User: How can a small helical binder cover a site where basic side chains, exposed hydrophobic groups and bare loop backbone lie close together? The target is an archaeal muconolactone isomerase domain-containing protein.

Target sequence: MARFLILWRVDTMKVPESPEEQMTLSTKLMNMVKEDLKRGMLDWGGFVGGHVGYAIAEGTEQEIALALAKYSPYIKFKVNPVLSVSQVDEIMKAMSKA

Starting binder: SKIMEILEKMLERLKKFLAETENPIEKIIAEGDIEVVQDAMEVGDELKPAQIRAVINAMMGESFVDEIQDVVDELKEYFEENN

Predicted structure:
């Protein structure tokens, strides 16, 4: 179980040709994000004005990869492991025992 | 081609920005934008209007857009002249 900072961006080469299709896809993707938030994703945000943003989620690498696969091919991701405050506390406690 | 010249300028400017910034969030964003431009350059003259608009919109949303605005404007003008 690990915490991840997930950076998402729209794949500009996969956008639909028509504005109507683009809106339909965007609506579908946002509904999928809302479902992920209900299922335990910790946060999702977009950088103001952009086609890029972040998410925070916890799980195994396999669980994260599976959750992200459904956005293919429209969204690209970069996934970075990060530490929570609790994990930093645990590390600090372990260091004091060494 | 004209589109390739514009994209090459954009790529050069983004690489310069990436090399100069000390902000780790800006580094991550700029690396992604470089990928956007490189992907577009692989398509080249076959780029569709929706793809060009998507590249423009991606660049317009960046916190550092002022650093590359003149090249973004060139791409907008190209788009308008060809669509």
């Amino acid at each position: 179980m690990a915490r991840f900072l997930i950076l998402w961006r729209v794949d500009t080469m996969k956008v639909p040709e028509s504005p109507e299709e683009q809106m339909t896809l965007s609506t579908k993707l946002m509904n999928m994000v809302k479902e992920d938030l209900k299922r335990g994703m910790l946060d999702w945000g977009g950088f103001v004005g952009g086609h890029v943003g972040y998410a925070i989620a916890e799980g195994t690498e396999q669980e994260i990869a599976l959750a992200l696969a459904k956005y293919s091919p429209y969204i690209k991701f970069k996934v970075n492991p990060v530490l929570s405050v609790s994990q930093v506390d645990e590390i600090m406690k372990a260091m004091s025992k060494a | 081609s004209k589109i390739m010249e514009i994209l090459e300028k954009m790529l050069e400017r983004l690489k310069k920005f990436l090399a100069e910034t000390e902000n780790p969030i800006e580094k991550i964003i700029a690396e992604g934008d470089i990928e956007v431009v490189q992907d577009a350059m692989e398509v080249g003259d076959e780029l569709k209007p929706a793809q060009i608009r998507a590249v423009i919109n991606a660049m317009m949303g960046e916190s550092f857009v002022d650093e590359i605005q003149d090249v973004v404007d060139e791409l907008k003008e190209y788009f308008e002249e060809n669509n």

Advisor: It has to make up for the water it strips from polar groups while fitting the nonpolar ones. All structures and binding effects here are computed predictions, with no experimental measurement behind them. Each variant makes replacements in the best binder so far, the incumbent, and is compared with it.

User: What does D39E+A50K do?

Advisor: D39, in binder helix 2, forms a salt bridge with target K76 near the like-charged D11. A50, in helix 3, rests against target E17. Predicted affinity is far lower, and no reliable bound arrangement emerges. Lysine near glutamate sounds attractive, but there are no trustworthy contacts to show which replacement hurts.

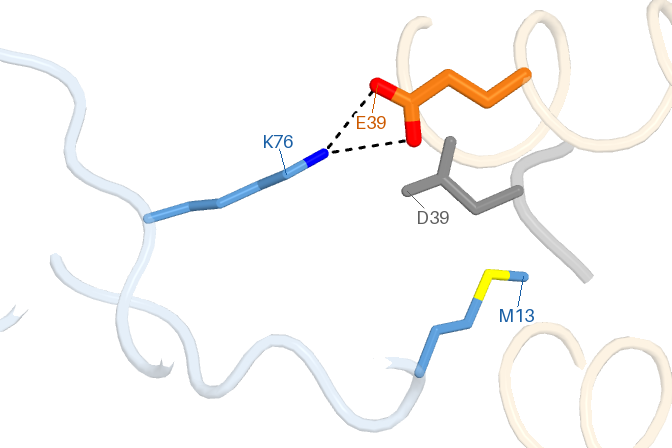
D39E beside target M13 and K76, with the old side chain gray, the new one orange and target residues blue. Only one of the repeated predictions is pictured each time, with dashes for its possible hydrogen bonds; some don't hold up in repeat predictions, and the text doesn't count them.

User: And G32R+D39Y?

Advisor: G32, in helix 2, only grazes target R9, while D39 pairs with target K76. Predicted affinity falls sharply, and the binder's placement is uncertain. Arginine may repel target R9, and tyrosine gives up a negative charge, so either could contribute.

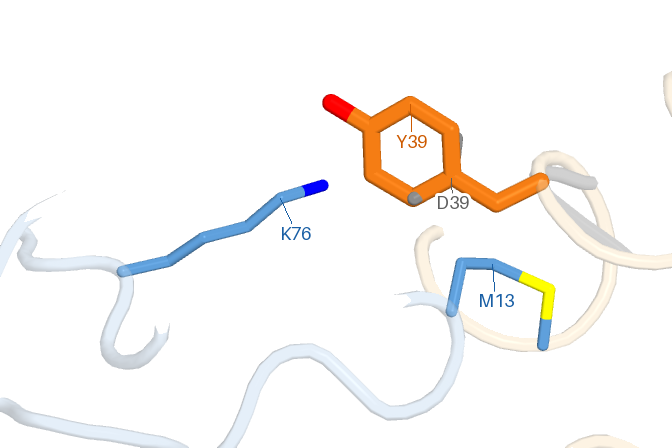
D39Y laid onto the earlier design's pose, near target M13 and K76.

User: What about G32E+D33S?

Advisor: G32 offers only that glancing contact, and its neighbor D33 has no steady partner. Predicted affinity is far higher, making this the incumbent. E32 lies against target R9, V52 and K78, forming salt bridges with both basic residues, and S33 hydrogen-bonds to target H51. Binder V36 also gains contact with target R9, and binder E62 with target H51. Filling a gap with a complementary charge probably helps, though the two replacements share the credit.

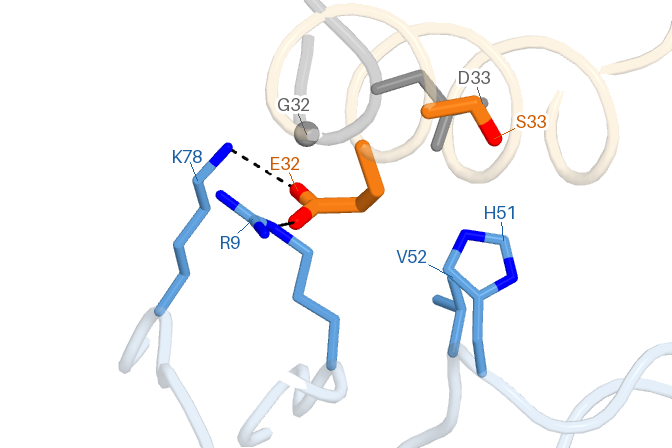
G32E+D33S with target R9, H51, V52 and K78.

User: How does L47F+A58M fare?

Advisor: L47, in the loop before helix 3, touches target M13, and A58, within that helix, meets target H51 through packing and a backbone hydrogen bond. The variant has much lower predicted affinity. Both larger residues keep their partners, but that bond disappears, as do the bonds from binder S33 and E62 to target H51. Extra bulk may disturb the fit around the histidine.

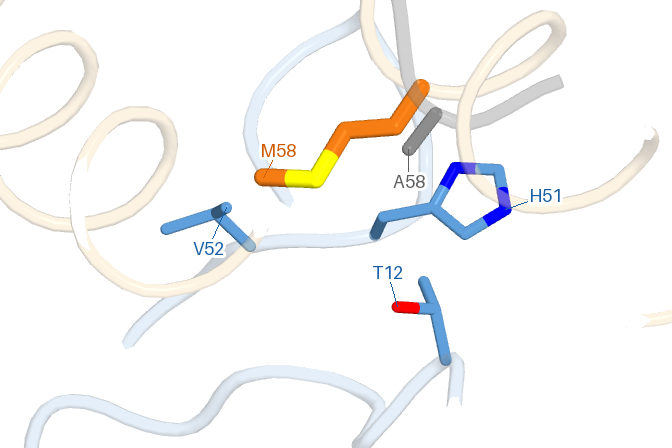
A58M with target T12, H51 and V52.

User: What happens with E32D+V55L?

Advisor: E32 bridges target R9 and K78, while V55 in helix 3 brushes target T12 and M13. Predicted affinity is far lower, with no dependable pose. Aspartate may reach too short a distance, or leucine may crowd its surroundings.

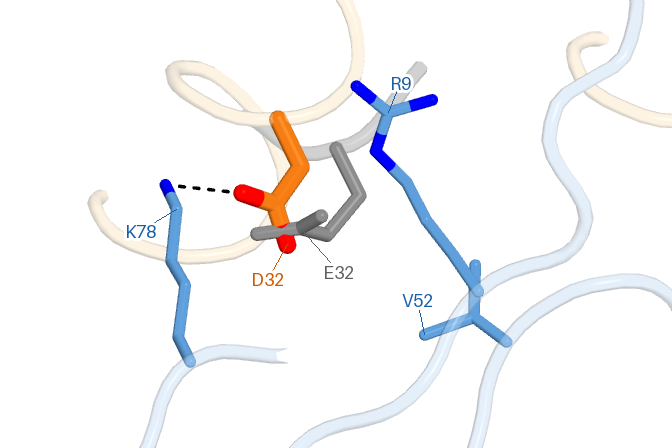
E32D with target R9, V52 and K78.

User: And Q51V alone?

Advisor: Q51, in helix 3, lies against target M13 and hydrogen-bonds to its backbone. Predicted affinity is lower. Valine still touches the methionine, which now meets binder D39 instead of A40. Its side chain cannot make the hydrogen bond, which is the likely cost.

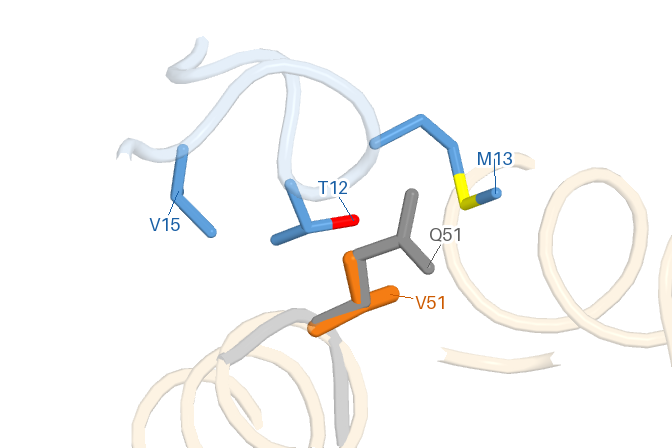
Q51V with target T12, M13 and V15.

User: What comes of I29N+E35D?

Advisor: Both sit in helix 2, where I29 contacts target F47 and E35 pairs with target R9 and K78. The pair lowers predicted affinity. N29 merely skims the region around target F47, and D35 keeps only the bridge to target K78. Lost hydrophobic packing and shorter reach are both plausible causes.

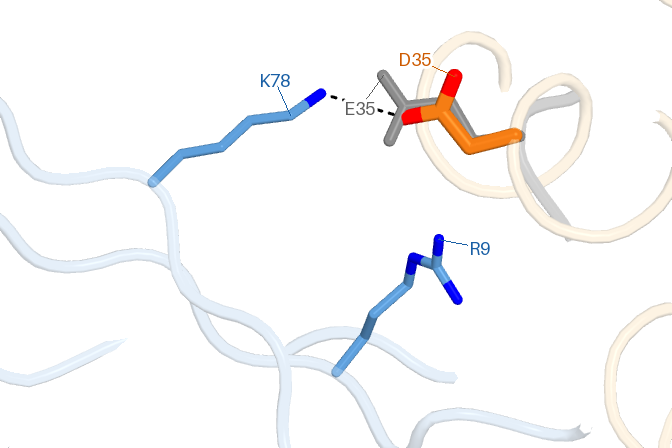
E35D with target R9 and K78.

User: How about I28L+E32D?

Advisor: I28, in helix 2, leans on target L7, and E32 spans target R9, V52 and K78. Predicted affinity comes out much lower. L28 hardly reaches its partner. D32 still touches target R9 but bridges only to K78. Binder I25 loses target F47, and binder S33 its hydrogen bond, suggesting that these conservative replacements together loosen much of the helix's fit.

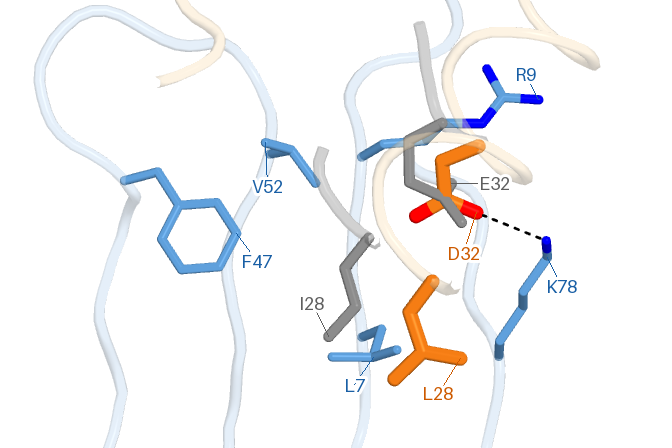
I28L+E32D with target L7, R9, F47, V52 and K78.

User: What does E32I do by itself?

Advisor: E32 supplies both packing and charge against the target's strands. Predicted affinity is lower with isoleucine. It retains contact with target R9 and V52, but both salt bridges go, along with binder S33's hydrogen bond. Nonpolar contact apparently replaces only part of what glutamate offers.

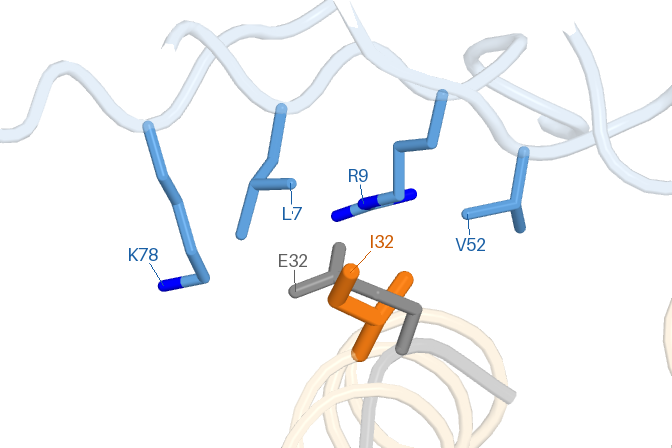
E32I with target L7, R9, V52 and K78.

User: And A50V+A54L?

Advisor: These helix 3 alanines face a target loop, A50 at its E17 and A54 at its T12 and V15. Predicted affinity drops far below the incumbent's. Those contacts persist, and binder K48 even gains a salt bridge to target E17, while binder V36 loses target T12. Larger side chains may wedge the surfaces apart, but the contacts hardly explain so large a drop.

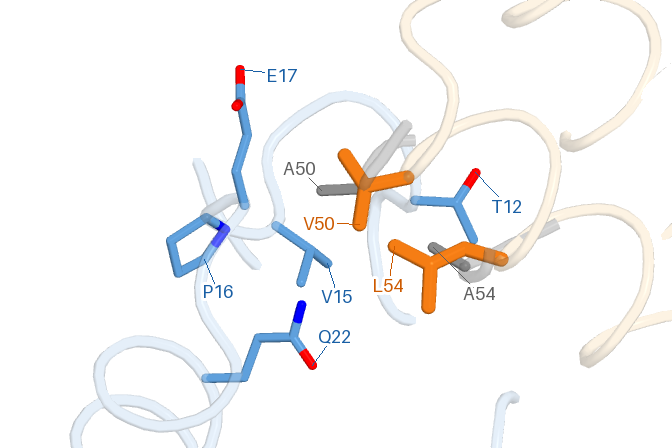
A50V+A54L with target T12, V15, P16, E17 and Q22.

User: What about E32F+A54L?

Advisor: E32 holds its two salt bridges, and A54 sits against target T12 and V15. Predicted affinity is far lower, and the complex has no well-defined arrangement. Lost charge pairing and added bulk could both matter.

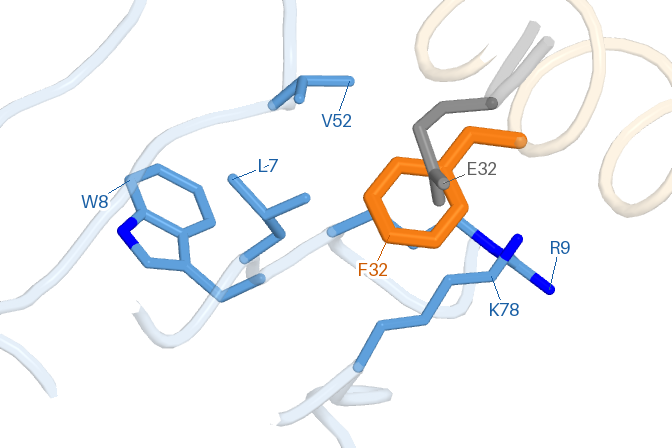
E32F with target L7, R9, V52 and K78.

User: How does D39W+K48L compare?

Advisor: In the incumbent, D39 bridges target R9 and K76, and loop residue K48 only just reaches target E17. This variant's predicted affinity is much lower, without a credible pose. Trading a paired acid for a bulky ring is a plausible cause, though it is not isolated.

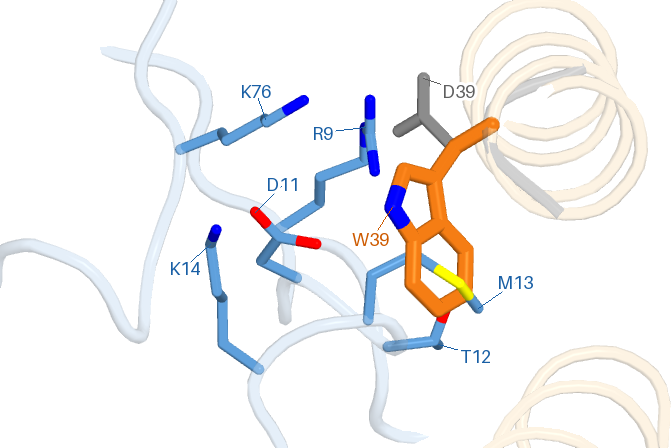
D39W laid onto the earlier design's pose, near target R9, D11, M13 and K76.

User: And L47V?

Advisor: L47 rests on target M13. Predicted affinity is essentially unchanged, and the incumbent stays. Valine makes only faint contact with the methionine, so close packing from this loop position seems dispensable.

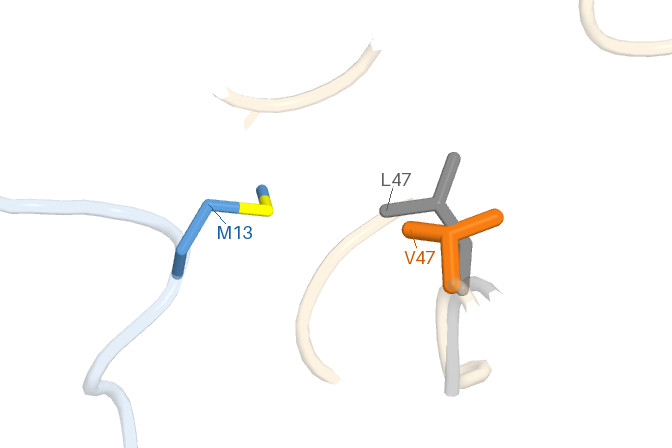
L47V with target M13.

User: What follows from S33Q+A54S?

Advisor: S33 hydrogen-bonds to target H51, and A54 contacts target T12 and V15. The result is lower predicted affinity. S54 keeps its packing and adds a bond to target H51, but Q33 finds no steady partner and binder E62 loses the histidine. The new bond may not repay those losses.

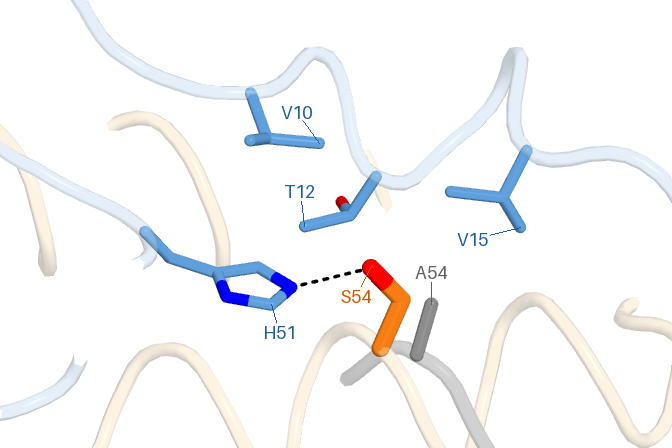
A54S with target T12, V15 and H51.

User: What does E62T do?

Advisor: E62, in the loop after helix 3, touches and hydrogen-bonds to target H51. Predicted affinity is higher, and this variant becomes the incumbent. T62 itself only brushes target G49, G50 and H51. However, binder I29 gains packing against target G50 and V52, and binder G61 forms a backbone-to-backbone hydrogen bond with target G50. The shorter side chain may let its neighbors settle closer.

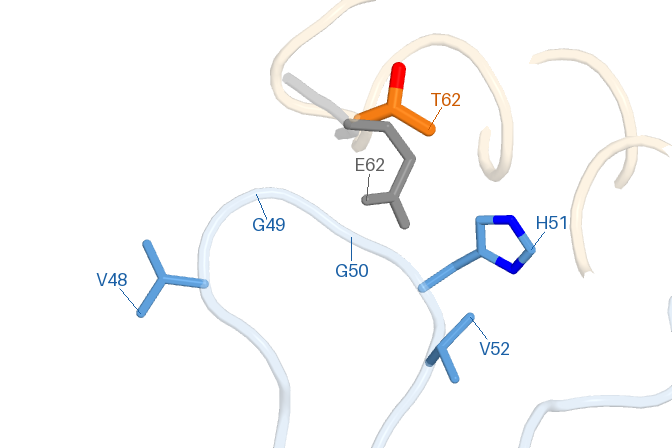
E62T with target V48, G49, G50, H51 and V52.

User: And S33A?

Advisor: S33's hydroxyl bonds to target H51. Removing it lowers predicted affinity. A33 has no steady contact, binder I25 loses target F47, and binder I29 loses target G50 and V52. The serine's bond probably helps position the nearby hydrophobic residues.

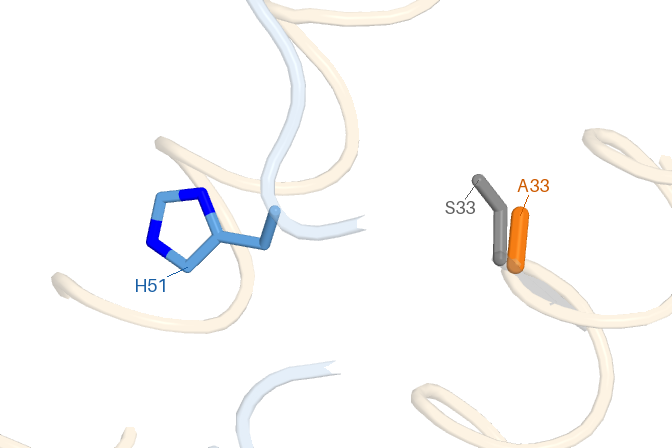
S33A with target H51.

User: How about E35M?

Advisor: E35 forms salt bridges with target R9 and K78. Predicted affinity is far lower. Methionine lies against both but cannot pair with their charges, and the contacts recently gained by binder I29 and G61 vanish. This single replacement suggests that a long side chain is not enough here without the charge.

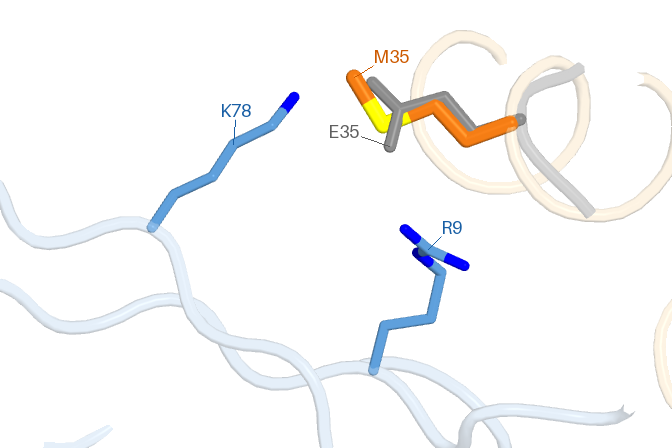
E35M with target R9 and K78.

User: What happens with E35Y+G61Y?

Advisor: E35 holds those two bridges, and G61, ending helix 3, bonds to the backbone of target G50. Predicted affinity is lower. Y61 preserves that bond, while Y35 scarcely meets the basic pair. Binder I29, E32 and D39 also lose interactions with target V52, K78 and K76, respectively. Lost charge pairing probably contributes, but the contacts do not explain why the drop is smaller than with E35M.

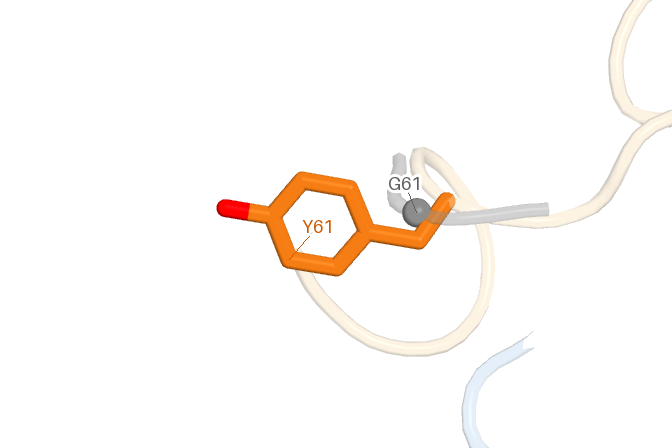
G61Y, with no target residue close enough to be drawn.

User: And V36W+A58Y?

Advisor: V36, in helix 2, nestles against target R9 and T12, and A58 against target H51. Predicted affinity is much lower, and the binder cannot be placed reliably. There may be too little room for the two aromatic rings.

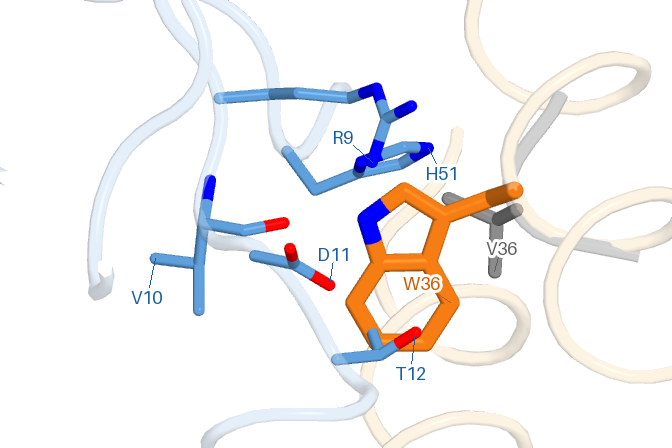
V36W laid onto the earlier design's pose, near target R9, T12 and H51.

User: Which design is best overall?

Advisor: The incumbent carrying G32E+D33S+E62T. Its predicted affinity is far higher than the starting binder's, and its interface is modelled with confidence.

Final binder: SKIMEILEKMLERLKKFLAETENPIEKIIAEESIEVVQDAMEVGDELKPAQIRAVINAMMGTSFVDEIQDVVDELKEYFEENN

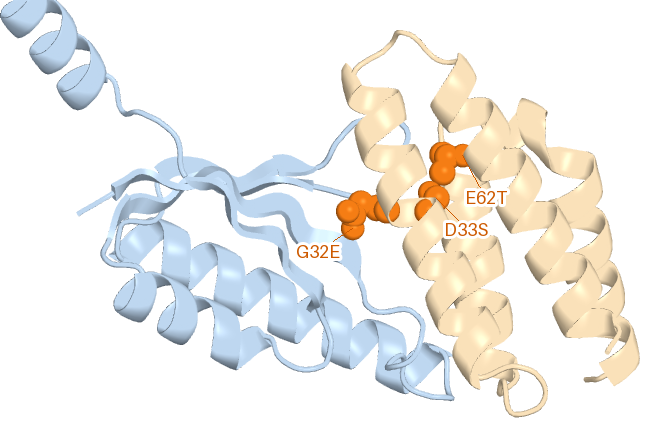
The whole final complex, with the target pale blue, the binder pale orange and the side chains of G32E+D33S+E62T as orange spheres.

User: What does this target want from a binder?

Advisor: The predictions favor an acidic stripe along helix 2 facing target R9, K76 and K78. Glutamates at binder positions 32 and 35 each reach two basic partners, where aspartate, when it can be placed, bridges one. Binder D39 completes the stripe, although it is never replaced alone.

They also favor specific hydrogen bonds: binder S33 to target H51, binder Q51 to the backbone of target M13, and the backbones of binder G61 and S63 to target G50 and G49, with threonine preferred over glutamate at binder position 62. Hydrophobic support comes from binder I25 and I29 on target F47, V36 on target R9 and T12, and A40 on target M13. Binder position 47 accepts leucine or valine.

The predictions argue against neutralizing or shortening the glutamates, or removing the hydrogen-bonding side chains at binder positions 33 and 51. They also favor keeping binder V36, A50, A54 and A58 small, though that evidence comes entirely from paired replacements.